Student: The target is a DUF504 domain-containing protein from Pyrodictiaceae: MCTRVIVGRKRGVIEEQLRRIIYGNKCLNCTILVVDRARTVGYREIPASVIVKVTQSYLVLKDGTIIPLHRILCIKDERGNIIWKR

The starting nanobody is: QVQLVESGGGSVQPGGSLRLSCVVSGYTPRIFFMGWFRQVPGKGLEWVSGIHRKSGDSYYADSVKGRFTISQDNAKNTVYLQMNSLKPEDTAMYYCAAVEEDDDGDLDYKYWGKGTQVTVSS

Here is the predicted structure of the unmutated complex.
Amino acid sequence: MCTRVIVGRKRGVIEEQLRRIIYGNKCLNCTILVVDRARTVGYREIPASVIVKVTQSYLVLKDGTIIPLHRILCIKDERGNIIWKR
Amino acid sequence: QVQLVESGGGSVQPGGSLRLSCVVSGYTPRIFFMGWFRQVPGKGLEWVSGIHRKSGDSYYADSVKGRFTISQDNAKNTVYLQMNSLKPEDTAMYYCAAVEEDDDGDLDYKYWGKGTQVTVSS
Repeated sequence: MCTRVIVGRKRGVIEEQLRRIIYGNKCLNCTILVVDRARTVGYREIPASVIVKVTQSYLVLKDGTIIPLHRILCIKDERGNIIWKR
Repeated sequence: QVQLVESGGGSVQPGGSLRLSCVVSGYTPRIFFMGWFRQVPGKGLEWVSGIHRKSGDSYYADSVKGRFTISQDNAKNTVYLQMNSLKPEDTAMYYCAAVEEDDDGDLDYKYWGKGTQVTVSS
């Protein structure tokens, strides 16, 4: 599901990589896929629009959810193309 | 064990202010984030604000940004919510909650207080 590699060379720490994408033009309607062991499929999808902040260690969402950065599997654009993956 | 007790709720007129307190007993180093939630009867929980315990970094829902301030006094194991410019739509039961990192790295609001009522009406 997050097996394709579409983006070019990654630079910097994960926080900086995620900030470039989530706050950048490429993520206007993108979706963040995160590990969720409570779900049968093992992940859940989160619209980037609900992210309040990308910090050094976690995401803060508008519903108060705290997601560790290492739980992020990939980011998909509106068409389903993987634009970042772990 | 961790217990959270809220206080400071009450009735105020629109435009008024209240300060909520959340005293944490049984605190552990694994609690790294504290939050305030609110609930209107018949509706789901709404996140209001959160604070990272070590850094003091604070986060707010758009509906309260600029009117509410979260803070903490780690010497007293207490988290506060200063609520200014209160509106009737702020009427709710307010809950304090704590996030603990478990051994699997999950970051859940594991501990919850019983709540304190805030009522804003003429």

Where do they meet?

Tutor: Mainly on the target's strands, around Lys53, Tyr58, Val60 and Ile66. Numbering each chain sequentially, the binder contributes Phe32 and Phe33 from CDR1, framework Trp47, His52 and Tyr59 from CDR2, and Asp106, Leu107 and Tyr109 from CDR3. The structures are computed, so every effect on binding is a prediction rather than a measurement.

Student: What do D104G, L107M and Y109D do to the starting design?

Tutor: They are predicted to be severely damaging. Binder Asp104 only grazes the target, but Leu107 rests on target Ile66 and Pro68, and Tyr109 hydrogen-bonds to the target's Gly64 backbone. The variant has no reliable pose; a short aspartate may be unable to replace that tyrosine.

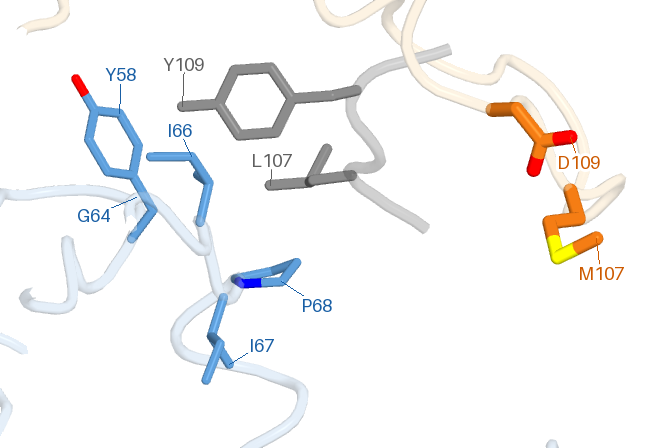
L107M and Y109D overlaid on the earlier pose near target Gly64, Ile66 and Pro68, with old side chains gray, new ones orange and target residues blue. Dashes in these pictures mark polar contacts in a single prediction; the text follows the consensus of the predictions, so the two can differ.

Student: What about F32Y with Y59L?

Tutor: The modelled interface deteriorates sharply. Binder Phe32 touches target Ile66, and Tyr59 lies against target Lys53 and Val60. With a hydroxyl added to one ring and the other ring removed, the placement becomes uncertain, and neither substitution can be singled out.

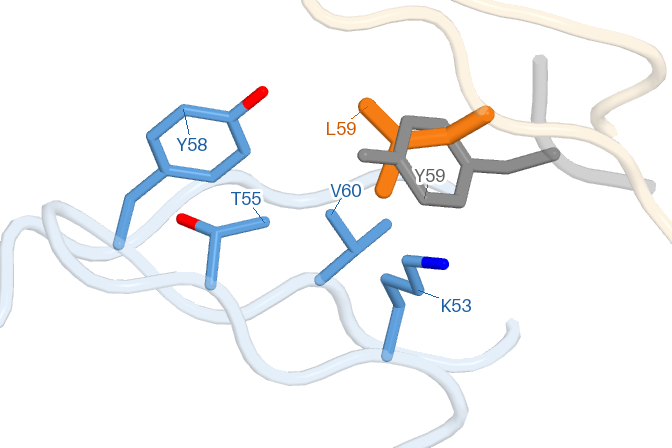
Y59L beside target Lys53, Tyr58 and Val60.

Student: And L107V with Y109K?

Tutor: These are predicted to diminish binding greatly, leaving no dependable pose. Valine shortens the side chain facing target Ile66 and Pro68, while lysine puts a flexible charge where a ring lay against target Gly64.

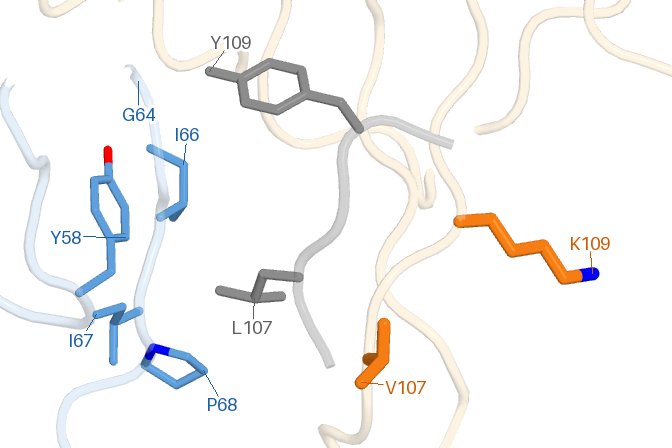
L107V and Y109K overlaid on the earlier pose near target Gly64, Ile66 and Pro68.

Student: How do F33L and Y59R fare?

Tutor: They are predicted to be highly damaging, and the binder finds no settled position. Leucine removes the flat ring that Phe33 sets against target Tyr58 and Ile66, and arginine could bring a positive charge near target Lys53. Either might contribute.

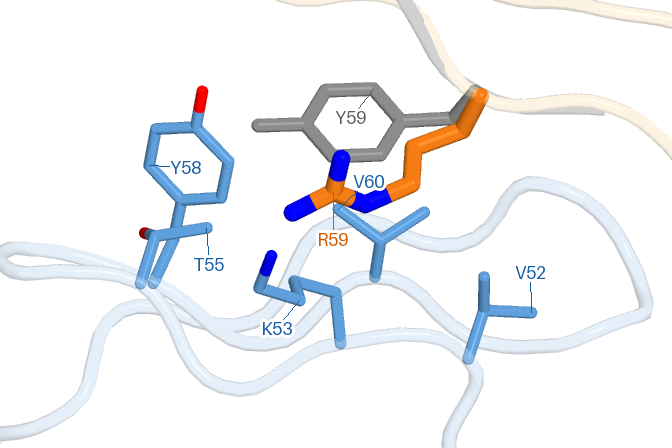
Y59R overlaid on the earlier pose near target Lys53 and Val60.

Student: What happens with F33Y and H52L?

Tutor: The modelled interface deteriorates. Binder Phe33 and His52 both lean on target Tyr58, and the variant's pose is too uncertain to interpret. Perhaps the added hydroxyl fits poorly, or leucine lacks the polarity that position 52 needs.

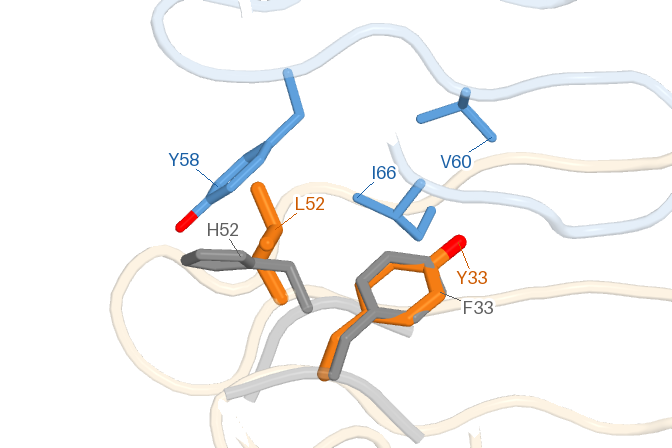
F33Y and H52L near target Tyr58, Val60 and Ile66.

Student: And H52D with D104E?

Tutor: This pair is predicted to boost binding and becomes the current lead. Binder Asp52 hydrogen-bonds to target Tyr58, where histidine simply rested. Glu104, a carbon longer than aspartate, forms a salt bridge with target Arg37, previously only grazed. These gains plausibly outweigh binder Phe32 leaving target Ile66.

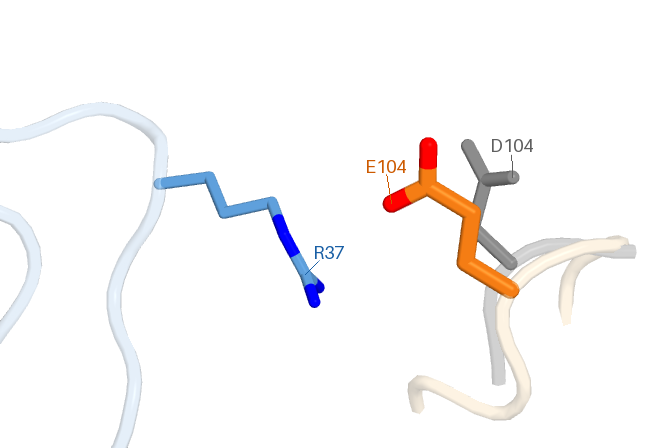
D104E beside target Arg37.

Student: What if that lead takes D52H, S58T and E104D?

Tutor: The combination is predicted to diminish binding steeply. The reversions remove the hydrogen bond from position 52 and the bridge to target Arg37. The pose shifts, with binder Tyr59 now bonding to target Tyr58. Neither serine nor threonine at binder position 58 makes steady contact, so the lost polar pairings are the more evident explanation.

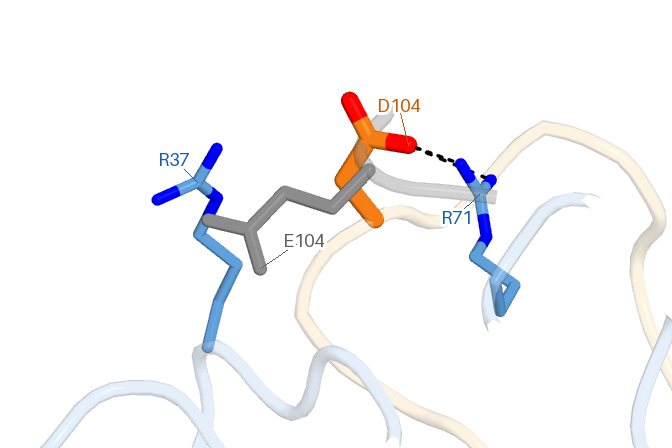
E104D near target Arg37 and Arg71, with the old binder overlaid on the new pose.

Student: How about F33Y with Y109L?

Tutor: They are predicted to be very damaging, with no trustworthy pose. Leucine has no side-chain group to hydrogen-bond with target Gly64, and binder position 33 again gains a hydroxyl near the hydrophobic target Ile66.

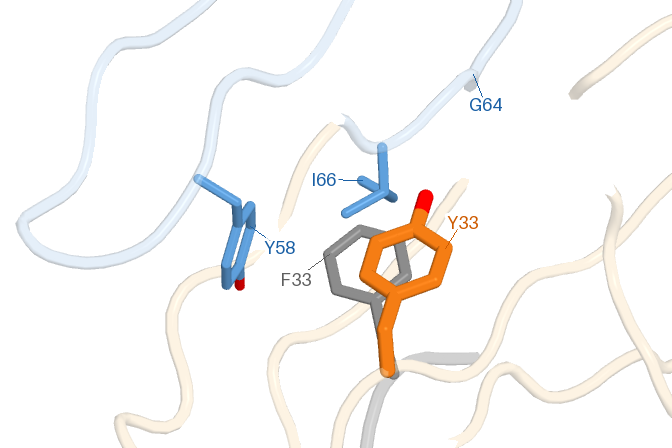
F33Y near target Tyr58, Gly64 and Ile66.

Student: What do D106G and L107A do?

Tutor: The modelled interface improves, and this design takes over as the current lead. Gly106 gives up the salt bridge to target Arg71, and Ala107 keeps target Ile66 and Pro68 but loses Tyr58. In exchange, binder Phe32 and Val99 reach target Ile66, and the binder's Gly105 backbone hydrogen-bonds to target His70. Smaller residues may let CDR3 settle closer.

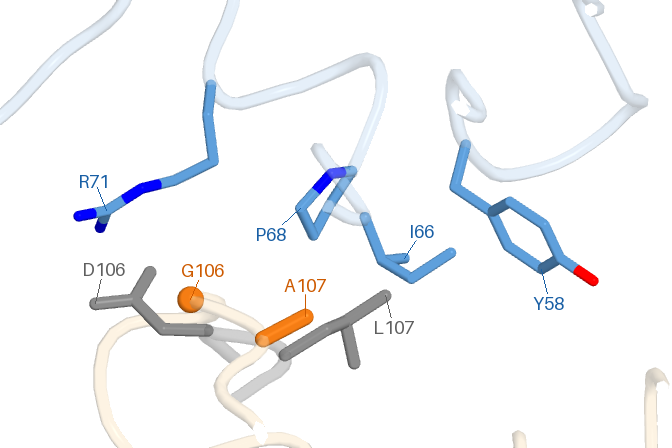
D106G and L107A near target Ile66, Pro68 and Arg71.

Student: And V99P with G106E on that lead?

Tutor: The modelled interface deteriorates badly. Pro99 loses valine's contact with target Ile66. Glu106 pairs with target Arg71 but sits near the like-charged target Asp36. The pose shifts, costing the Phe32 packing and Gly105 hydrogen bond, and new contacts such as binder Asp57 with target Lys53 apparently cannot compensate.

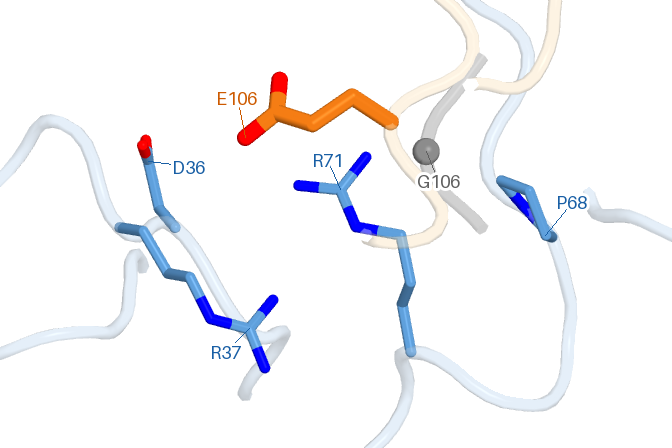
G106E near target Asp36 and Arg71.

Student: What about E104L and G106P?

Tutor: They are predicted to diminish binding substantially. Leu104 merely touches target Arg37, losing glutamate's salt bridge and a backbone hydrogen bond to target Arg71. Pro106 meets target Asp36, and binder Gly105 releases target His70, perhaps because proline restricts the loop's shape.

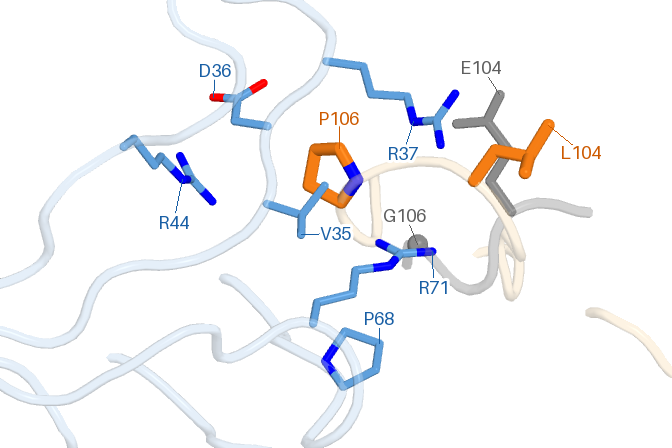
E104L and G106P near target Asp36, Arg37 and Arg71.

Student: How do G105A, G106L and Y109L turn out?

Tutor: Together they are predicted to be severely damaging, and no clear pose emerges. Replacing both glycines could strain the turn that reaches target His70, while Leu109 again lacks the hydroxyl available to target Gly64.

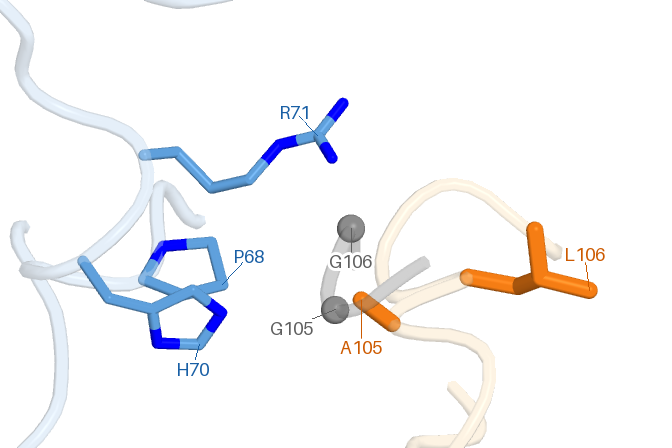
G105A and G106L overlaid on the earlier pose near target Pro68, His70 and Arg71.

Student: And F32Y with G106E?

Tutor: These are predicted to diminish binding. Binder Tyr32 keeps phenylalanine's contacts with target Tyr58 and Ile66. Glu106 again bridges to target Arg71 while approaching Asp36, and target His70 bonds to binder Glu101 instead of Gly105. The neighboring acid may offset the salt bridge's benefit.

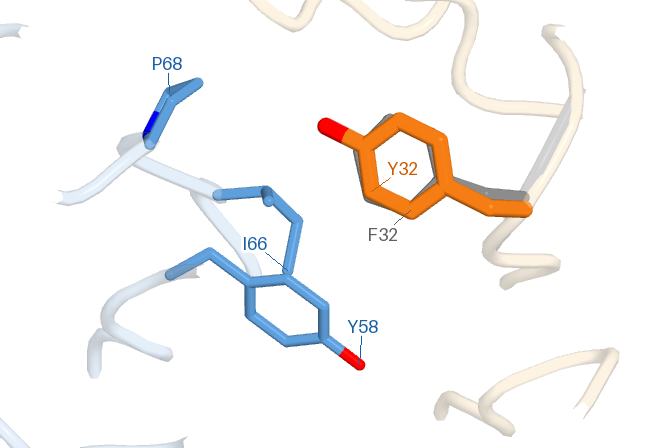
F32Y near target Tyr58, Ile66 and Pro68.

Student: What comes of F33E and Y109W?

Tutor: The modelled interface deteriorates drastically, leaving the placement unresolved. Glutamate puts a charge where phenylalanine covered target Tyr58 and Ile66, and tryptophan is bulkier than tyrosine and lacks its hydroxyl for target Gly64.

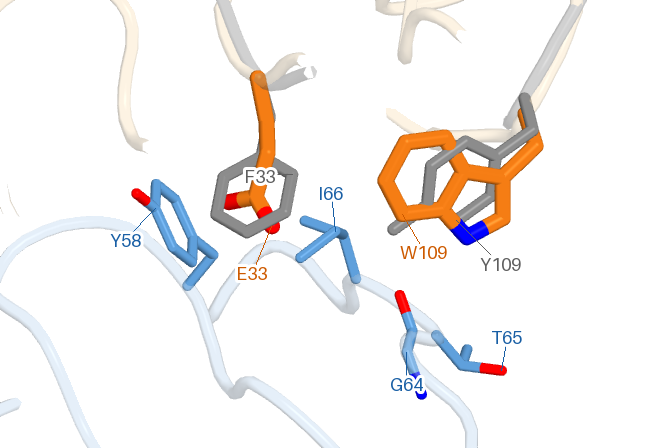
F33E and Y109W overlaid on the earlier pose near target Tyr58, Gly64 and Ile66.

Student: What about F33T with D52L?

Tutor: They are predicted to be strongly damaging, again without a reliable pose. Threonine offers much less surface than phenylalanine, and leucine cannot make aspartate's hydrogen bond, so both probably loosen the hold on target Tyr58.

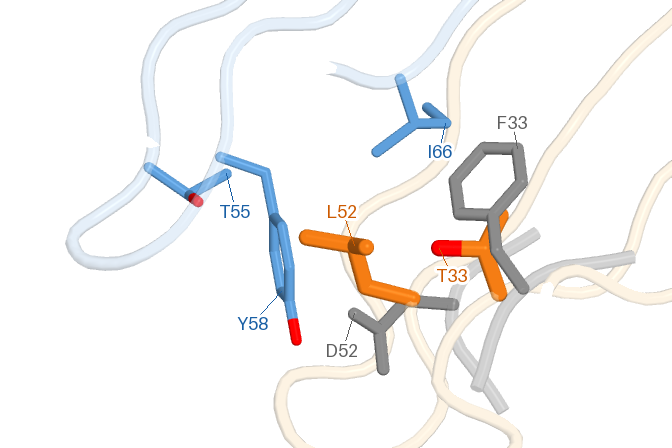
F33T and D52L near target Thr55, Tyr58 and Ile66.

Student: And Y59A, G106Y and A107N?

Tutor: This set is predicted to be advantageous and becomes the current lead. Ala59 still touches target Lys53 and Val60, Tyr106 only brushes target Arg71, and Asn107 loses target Pro68 but hydrogen-bonds to the Ile66 backbone. The pose shifts: binder Phe33 gains target Val60 and Trp47 gains Val52 while leaving Lys62, and Phe32 disengages. The smaller residue at 59 may permit this rearrangement, though no substitution is isolated.

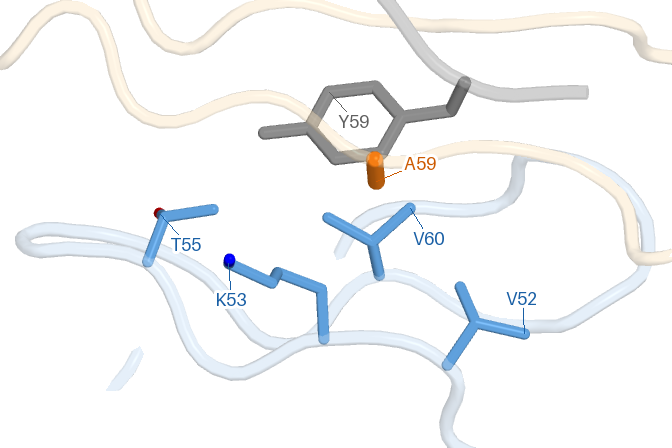
Y59A near target Val52, Lys53 and Val60.

Student: Which design is best overall?

Tutor: That one, carrying H52D, Y59A, D104E, D106Y and L107N. It has a confident modelled interface and is predicted to bind far better than the start: QVQLVESGGGSVQPGGSLRLSCVVSGYTPRIFFMGWFRQVPGKGLEWVSGIDRKSGDSAYADSVKGRFTISQDNAKNTVYLQMNSLKPEDTAMYYCAAVEEDDEGYNDYKYWGKGTQVTVSS

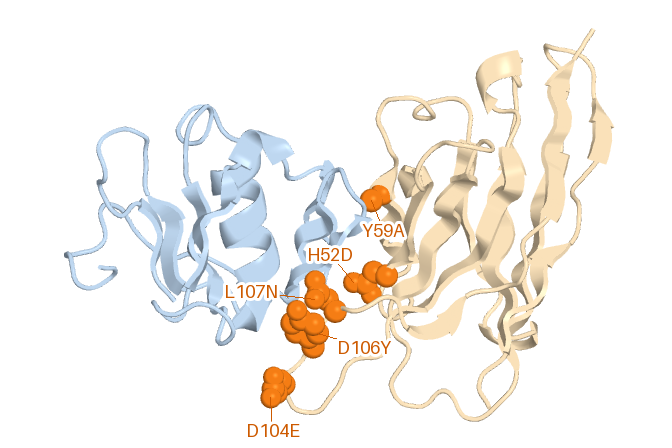
The final complex, with the target pale blue, the binder pale orange and side chains that differ from the start as orange spheres.

Student: So what does this target want from a binder?

Tutor: The predictions favor hydrophobic cover for target Val52, Tyr58, Val60 and Ile66, supplied by binder Phe33, Trp47 and Val99. They also favor side chains that hydrogen-bond to exposed target backbone: Tyr109 to Gly64, Asn107 to Ile66, and Asp52 to Ser57. In the final pose, Asp52 also bonds to target Thr55, binder Glu101 bonds to target Tyr58, and binder Asp57 pairs with target Arg19, despite the nearby Glu15.

A small residue suffices at binder position 59. Glu104 accompanies an earlier gain, although its salt bridge is not among the final contacts. Position 106 can hold glycine or tyrosine, but glutamate there is disfavored, probably because of target Asp36. Avoid leucine at 52, prolines at 99 and 106, and replacing Phe33 or Tyr109. Those changes always come with other substitutions, so their individual costs are inferred, but every design altering Phe33 or Tyr109 loses its reliable pose.